A nanobody on the strands of a homing endonuclease

The surface covered by the binder in this study was formed mainly by short strands and a connecting loop, with a helix along one edge. It mixed charged side chains with small hydrophobic patches. It belonged to a LAGLIDADG homing endonuclease from Auanema sp. JU1783, possibly a single domain of that protein, and the binder was a 116-residue nanobody. All the complexes described here were computed models, and the binding outcomes were predicted from them rather than measured.

Target sequence: MAAESGKVNQLLKKYGVFIECPYDKVRCVLTGHELKPTVSALEEYIKSPKFQSAYDVHQILMENPDVFEELNKNLLGCKYTRRVLSRDRQTLLNHLNGKLFLRKKAKG

Starting nanobody: EVQLVESGGGQVETGGSLRLSCQASGSPISELLMAWFRQRPGKEREFVATISPFDDYTTYGSSVKGRFTISRDNAKSTVYLQMNSLKPEDTAVYYCYAWADGLRSWGQGTQVTVSS

A model of the two together, with the target as the first chain:
């Protein structure tokens, strides 16, 4: 109990994308998925492709504040280039290293 | 502030073509993302096509790619959607959309009906 509760708290803090919700559950704010916060349930969920894809994008958005705006649940708009991009790690990284983005961001 | 008015909707047979127009006023579209969305009966509004302002980068929804073409004419403040090879599932209200940082605007929509 104490060792599992401590490891649960470590996992929740490490990712920082879970909030408490009713019935002793947590909700992932990136996906809306709810689960009881046990070590096994959290580790299984965190390994899932759905979470990993959402978390990769989340990290890119956190590392690049004020660049993207959410246009709908699957599309991001870049404020500098005004392109629409899929919520996809490789698409976003390619865009952030692209000549148009770098030129527009340098101008302000 | 930009106001958007769609036109060109109507009824057409399967396999036919239509060209939608979206006239913008109030602001130039030369620096705006322009887009088309649609709402099919019983469905949520969904993405159809976008065209970016600075390099005309286009993106299409998977169900329309290869059949629809978005284009813009900045001098006329107009965006177009050429719809070819139309299918009954393309029946929807089509909406023009404009976006930039701090600006979001929708048109009123135009009905497209594709008969069997």
């Amino acid at each position: 109990m104490a060792a599992e509760s401590g490891k649960v708290n470590q996992l929740l803090k490490k990712y920082g994308v879970f909030i408490e919700c009713p019935y002793d559950k947590v909700r992932c704010v990136l996906t809306g998925h709810e689960l009881k916060p046990t070590v096994s349930a959290l580790e299984e969920y965190i390994k899932s492709p759905k979470f990993q894809s959402a978390y990769d994008v989340h990290q890119i958005l956190m590392e690049n504040p004020d660049v993207f705006e959410e246009l709908n649940k699957n599309l991001l708009g870049c404020k500098y280039t005004r392109r629409v991009l899929s919520r996809d790690r490789q698409t976003l990284l390619n865009h952030l290293n692209g000549k148009l983005f770098l030129r527009k961001k340098a101008k302000g | 502030e930009v106001q958007l008015v769609e036109s060109g909707g109507g009824q057409v047979e399967t396999g036919g073509s239509l060209r939608l127009s979206c006239q913008a006023s109030g602001s130039p579209i030369s620096e705006l993302l322009m887009a088309w969305f649609r709402q099919r009966p019983g469905k949520e509004r969904e993405f159809v096509a976008t065209i970016s302002p600075f390099d005309d980068y286009t993106t299409y929804g998977s169900s329309v790619k290869g059949r629809f073409t978005i284009s813009r004419d900045n001098a006329k403040s107009t965006v177009y959607l050429q719809m070819n090879s139309l299918k009954p599932e393309d029946t929807a209200v089509y909406y023009c959309y404009a976006w930039a940082d701090g600006l979001r605007s929708w048109g009123q929509g135009t009905q497209v009906t594709v008969s069997s």

Residues are numbered sequentially along each chain, without an antibody numbering scheme. At the start, the binder's CDR1 lay against Arg82 and Val84 of the target. CDR2 covered Thr81 through Val84 and reached the helix at Leu100 and Lys104, while CDR3 spanned target residues from Glu69 to Arg82. Each design was made from the baseline, meaning the best design up to that point, and compared with it.

When D101P was applied in CDR3, contact with the target was predicted to strengthen. The binder's Asp101 had rested on the target's Lys79, but its carboxylate lay close to the like charge of Glu69. Proline kept the Lys79 contact and added one with Arg82, which the binder's Leu33 ceased to touch. Relief of repulsion probably helped, and the ring may also have stiffened the loop. This design became the baseline.

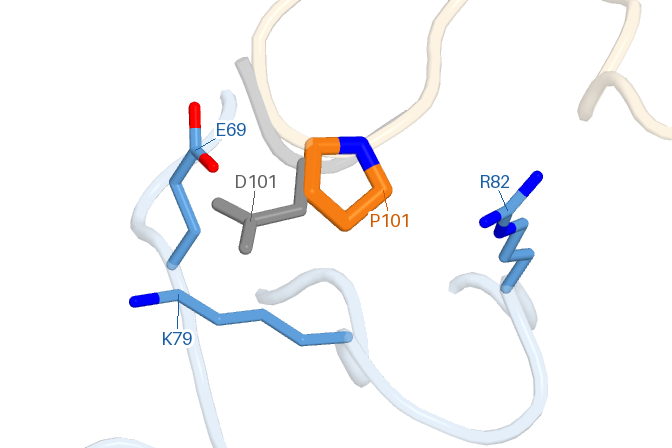
D101P beside the target's Glu69, Lys79 and Arg82, with the old side chain in gray, the new one in orange and target residues in blue. These views use one predicted model apiece and draw its polar contacts as dashes; the text goes by what most predictions agree on, which may be fewer bonds.

For P53I/R104K, the direction of predicted binding was steeply downward. The binder's Pro53, in CDR2, had lain against the target's Arg82. Its Arg104, in CDR3, had formed a salt bridge with Glu69 and a hydrogen bond to the backbone of Glu70. The variant could not be placed on the target with confidence. Lysine offers fewer hydrogen bonds than arginine, and isoleucine lacks proline's backbone restraint, but neither substitution could be blamed individually.

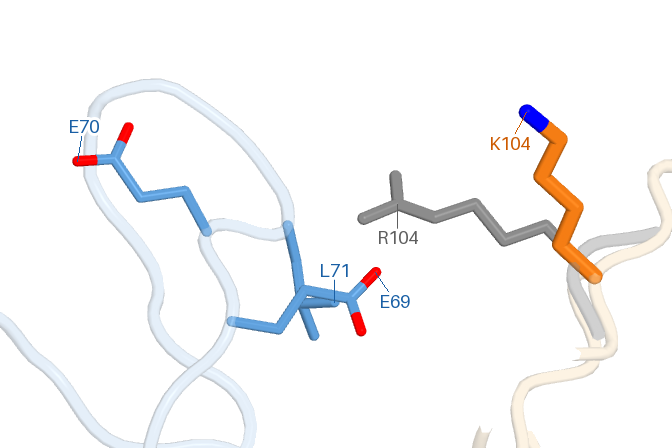
R104K, laid onto the baseline's pose, near the target's Glu69, Glu70 and Leu71.

Variant W99F was predicted to lower affinity sharply. The binder's Trp99, in CDR3, had donated a hydrogen bond to the target's Glu69 and nestled among that residue, Leu71, Gly77, Cys78 and Arg82. With phenylalanine, no reliable binding orientation emerged. The smaller ring has no NH donor, so the site probably needed the indole's breadth, its hydrogen bond, or both.

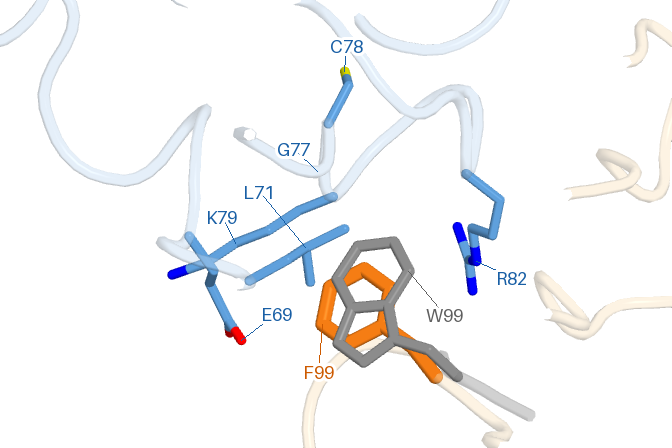
W99F among the target's Glu69, Leu71, Gly77, Cys78, Lys79 and Arg82.

The S52A/A100R form of the binder was expected to grip the target more tightly. Ala52 in CDR2 touched the target's Arg83 as serine had, and Arg100 in CDR3 touched Arg82 as alanine had. The new contacts arose elsewhere: the binder's Tyr57 reached Leu85, and its Thr59 formed a hydrogen bond to the backbone of Val84, although Trp99 left Cys78. This suggested that CDR2 had settled more closely along the strand. Neither substitution could be credited alone, and both entered the baseline.

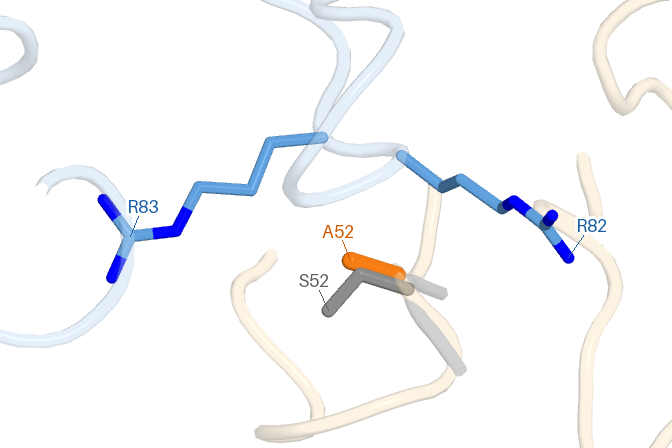
S52A near the target's Arg82 and Arg83.

With R100V, recognition of the target was predicted to deteriorate. Valine still met the target's Arg82, but the binder's Pro101 lost that residue and Tyr57 lost Leu85. Contacts gained by the binder's Trp99 with Cys78 and by its Arg104 with Leu71 apparently did not compensate. Although two neighboring arginines carry like charges, their flat guanidinium groups can stack, an arrangement that valine cannot offer. Arginine was retained.

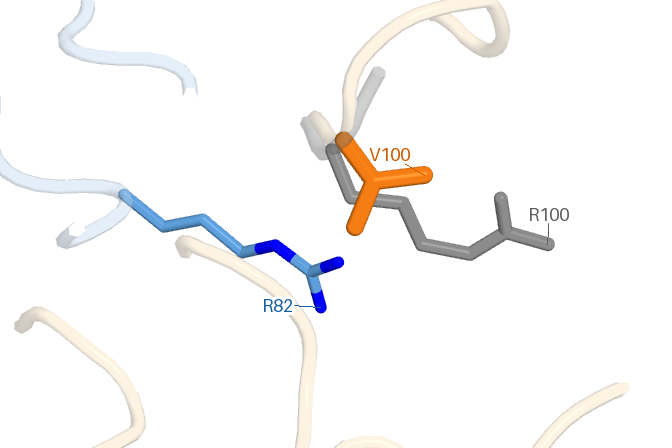
R100V beside the target's Arg82.

When W99F was applied to the newer baseline, modeled binding weakened drastically. Tryptophan had still been hydrogen-bonded to the target's Glu69 and in contact with Leu71, Gly77 and Arg82, and its replacement again left the complex without a dependable pose. The gains made elsewhere had evidently not reduced the need for the indole.

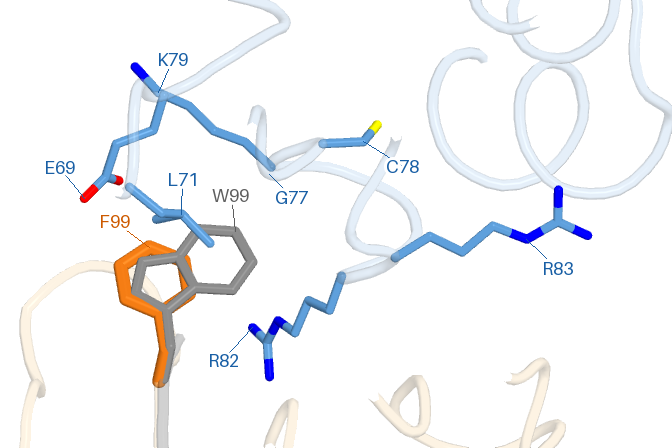
W99F, laid onto the baseline's pose, with the target's Glu69, Leu71, Gly77 and Arg82 among its neighbors.

For R100W, computed binding moved far downward. Tryptophan lay against the target's Arg82 as arginine had, and the binder's Trp99 regained Cys78. In CDR2, however, Asp55 lost the target's Leu100, Tyr57 lost Leu85, and Thr59 lost its hydrogen bond to Val84. An aromatic ring often pairs well with arginine, but here its bulk may have tilted the binder. Together with the valine result, this suggested that a slender, flexible side chain fitted the position better.

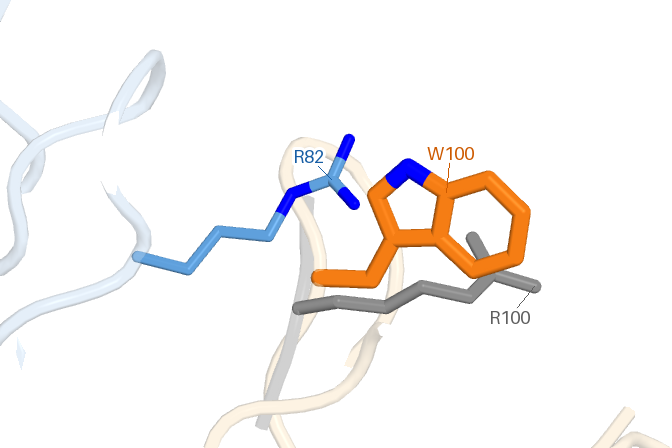
R100W beside the target's Arg82.

Variant L33I, in CDR1, was classed by prediction as strongly affinity-lowering. Leucine had touched the target's Val84, and isoleucine touched both Val84 and Arg82. Meanwhile the binder's Ala52 parted from Arg83, Asp55 from Leu100 and Tyr57 from Leu85. Isoleucine branches next to the backbone, and that rigid bulk may have propped CDR2 away from the target.

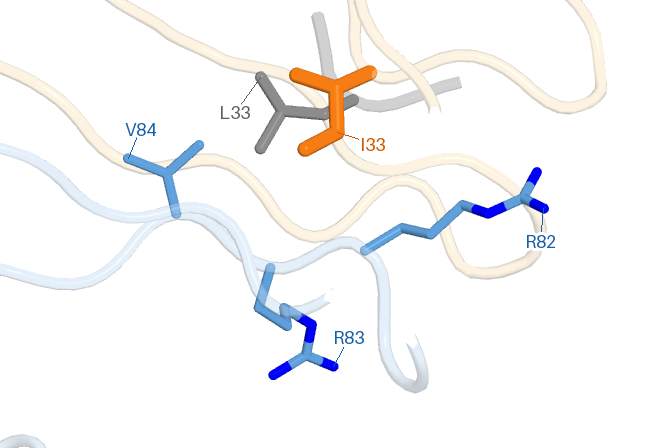
L33I facing the target's Arg82, Arg83 and Val84.

The L33M/Y97W form was expected to hold the target about as tightly as the baseline. Methionine took over leucine's contact with the target's Val84. At the base of CDR3, Trp97 rested on the target's Leu71, which tyrosine had only grazed. The unbranched methionine seemed to be accommodated, but the pair brought no clear advantage and was not carried forward.

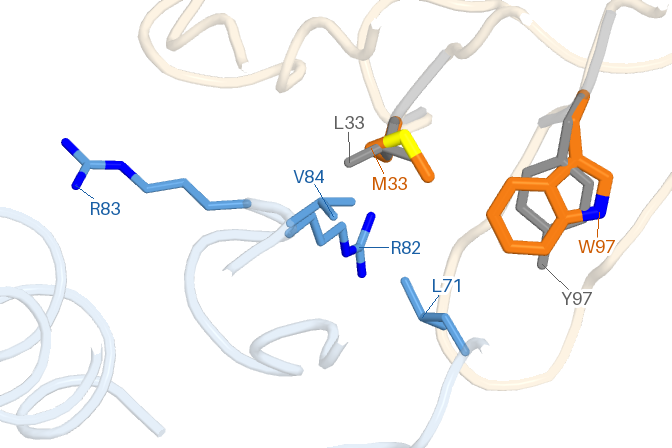
L33M/Y97W with the target's Leu71, Arg82, Arg83 and Val84.

With L33A, recognition was predicted to improve. Leucine's contact with the target's Val84 gave way to a faint brush of alanine against Arg82 and Val84, so added contact did not explain the gain. Considered with isoleucine and methionine, the result suggested a crowded position where a flexible chain was tolerated and a small one was preferable. This design became the baseline.

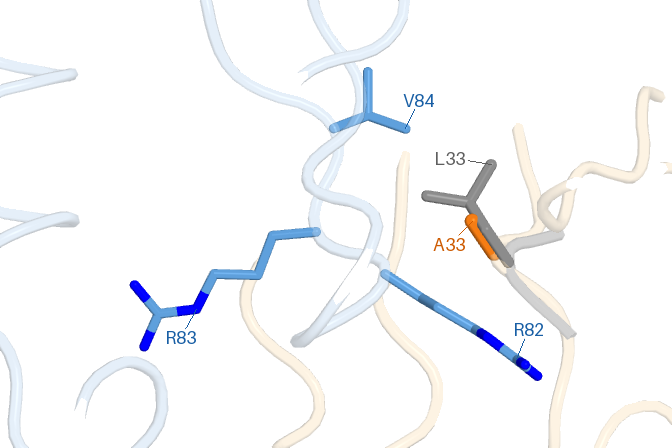
L33A facing the target's Arg82, Arg83 and Val84.

When D55E was applied in CDR2, the modeled association weakened. Aspartate had formed a salt bridge with the target's Arg83 and touched its Leu100. Glutamate kept both and added a salt bridge to Arg103, while the binder's framework Glu44 paired with Lys73. Yet Tyr57 lost the target's Leu85, and Thr59 lost its bond to the Val84 backbone. The longer side chain may have shifted CDR2 off the strand, at a cost the extra ion pairs did not repay.

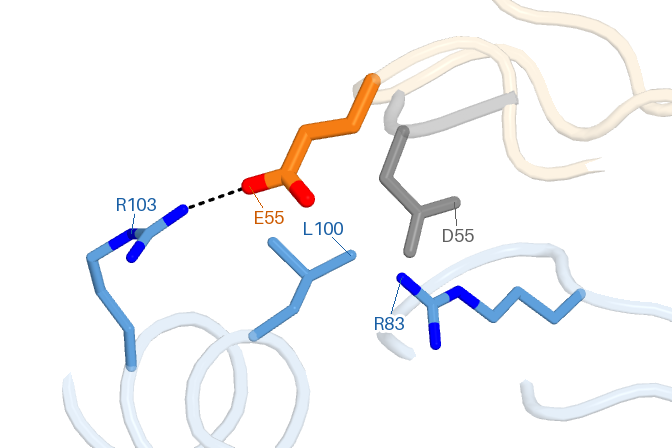
D55E near the target's Arg83, Leu100 and Arg103.

For D55Q, the predicted direction was also downward. Glutamine stayed against the target's Leu100 but replaced the salt bridge to Arg83 with a hydrogen bond. The binder's Trp99 picked up Cys78, while Tyr57 and Thr59 suffered the same losses as with glutamate. Since both the charged and the neutral replacement were longer than aspartate, length was the likeliest shared cause. Aspartate remained.

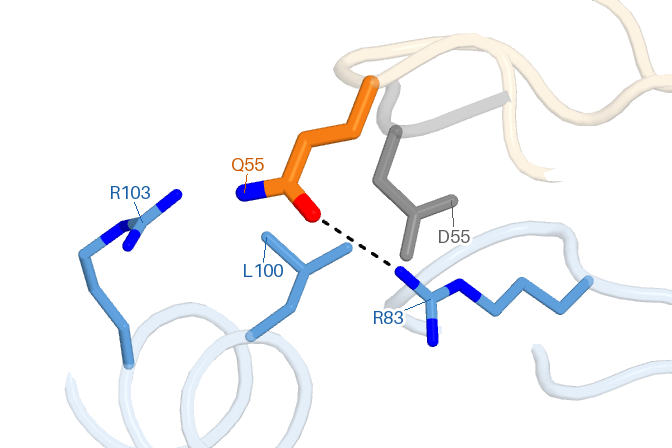
D55Q near the target's Arg83, Leu100 and Arg103.

Variant Y97F was predicted to leave affinity roughly unchanged. The binder's tyrosine had only skimmed the target's Leu71, and phenylalanine made no persistent contact with the target. The hydroxyl group therefore appeared to contribute little, and the baseline stood.

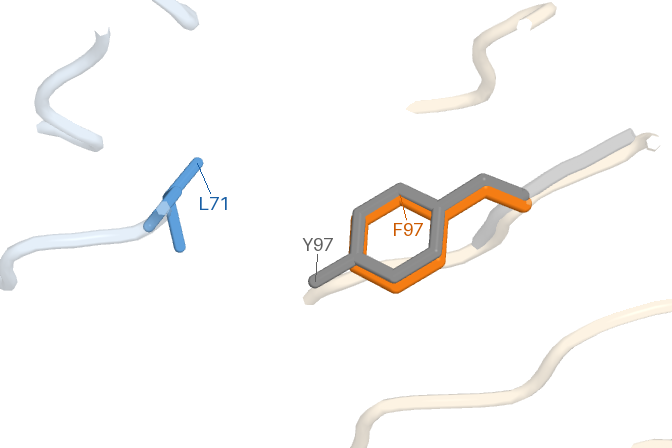
Y97F near the target's Leu71.

The W99M/P101E form was expected to grip the target far less tightly. Neither new CDR3 residue held a stable contact, whereas tryptophan had engaged the target's Glu69, Leu71, Gly77 and Arg82, and proline its Lys79 and Arg82. The binder's Glu31 and Arg100 also let go of Arg82. Methionine could not reproduce the indole, and glutamate returned a negative charge to the position where aspartate had faced Glu69. Either or both could have dislodged the loop.

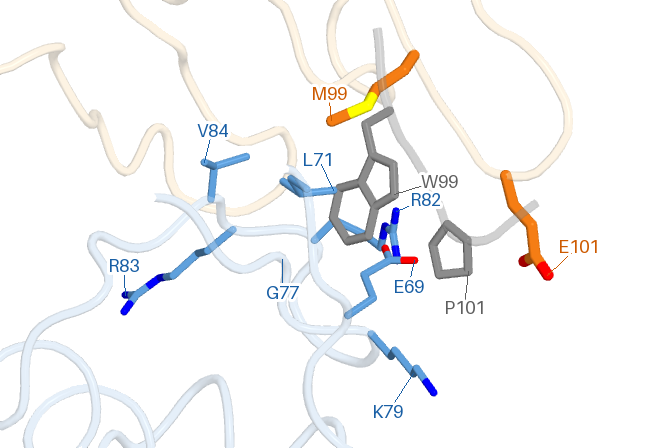
W99M/P101E with target residues including Glu69, Leu71, Gly77, Lys79 and Arg82.

With F54I/P101F, computed recognition deteriorated greatly. In CDR2, Phe54 had touched the target's Thr81, Arg82 and Lys104, and isoleucine exchanged Arg82 for Leu100. In CDR3, Phe101 kept Lys79 but lacked proline's contact with Arg82. The binder's Trp99 gained Cys78, and the charge of its Arg100 moved away from Arg82. Loosening the enclosure of that target arginine from two sides was a plausible cause, though the substitutions could not be separated.

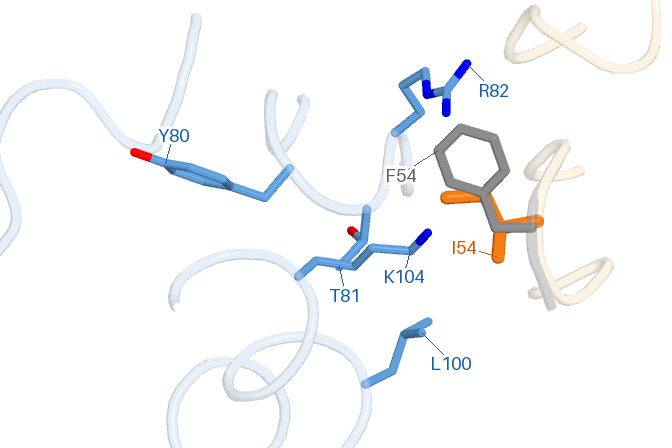
F54I among the target's Tyr80, Thr81, Arg82, Leu100 and Lys104.

When F54Y was applied, modeled binding persisted at about the same strength. Tyrosine preserved the ring's contacts with the target's Thr81, Arg82 and Lys104 and added a hydrogen bond to Arg82, with which the binder's Glu31 now formed a salt bridge. These polar gains may have been offset by the cost of shedding water. Phenylalanine was kept.

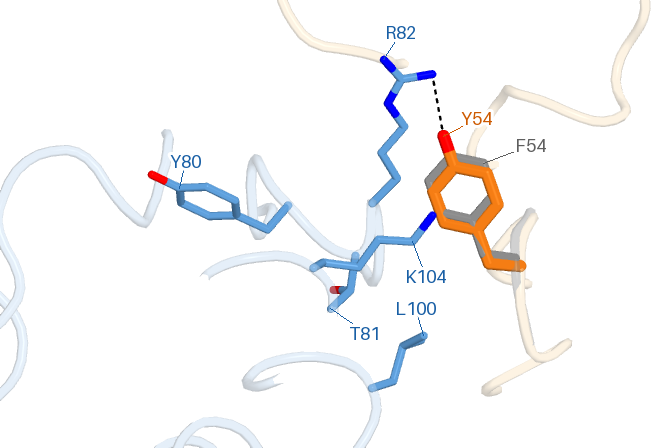
F54Y among the target's Tyr80, Thr81, Arg82, Leu100 and Lys104.

For Y97W alone, predicted binding showed no clear movement. Tryptophan turned tyrosine's glancing contact with the target's Leu71 into a fuller one, and the binder's Arg104 gained a hydrogen bond to the Leu71 backbone. These additions brought no evident benefit, consistent with a peripheral position that accepted different aromatic rings. The baseline was unchanged.

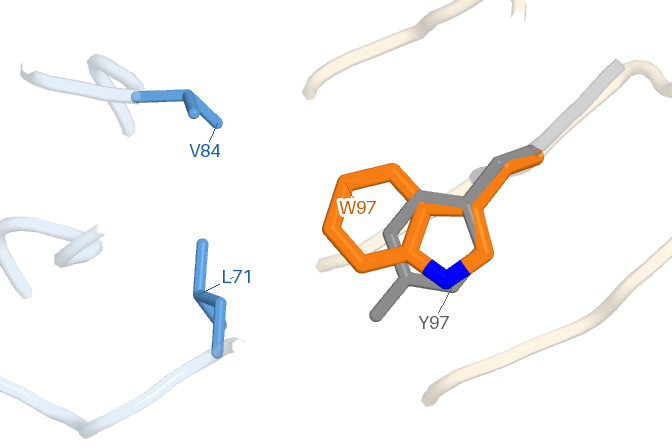
Y97W with the target's Leu71 and Val84.

The best design overall carried L33A/S52A/A100R/D101P. It was predicted to bind far better than the starting nanobody, and its interface was modeled with confidence.

Final nanobody: EVQLVESGGGQVETGGSLRLSCQASGSPISELAMAWFRQRPGKEREFVATIAPFDDYTTYGSSVKGRFTISRDNAKSTVYLQMNSLKPEDTAVYYCYAWRPGLRSWGQGTQVTVSS

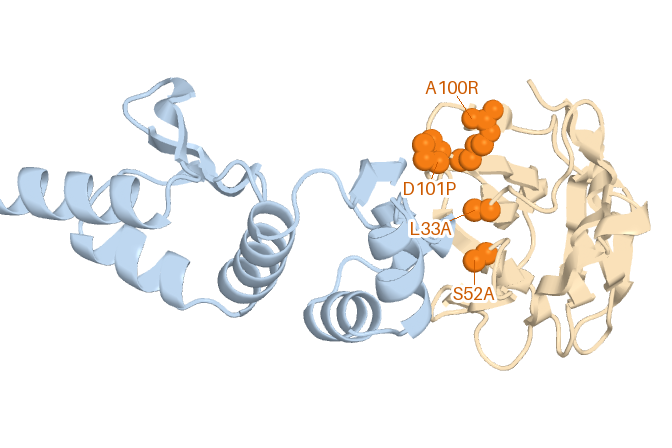
The final complex, with the target in pale blue, the binder in pale orange and the side chains that differ from the start as orange spheres.

The predictions favored a binder that surrounded the target's Arg82 while holding the strands on either side. On the CDR3 side, they called for tryptophan at binder position 99, bonded to the target's Glu69 and resting on Leu71, and for proline at 101 rather than aspartate. Arginine was preferred to valine or tryptophan at 100. The binder's Arg104 and Pro53 seemed worth preserving, although they were changed only together.

On the CDR2 side, the models favored a short acidic residue at binder position 55, paired with the target's Arg83, and accepted phenylalanine or tyrosine at 54. Alanine was preferred at 33 in CDR1, and alanine at 52 was retained without a separate test. Position 97 tolerated each aromatic residue tried. The changes to avoid were shrinking Trp99, placing isoleucine at 33, and lengthening residue 55. Extra contacts did not ensure better predicted binding, particularly when they came at the expense of the binder's Tyr57 against the target's Leu85 and its Thr59 against the backbone of Val84.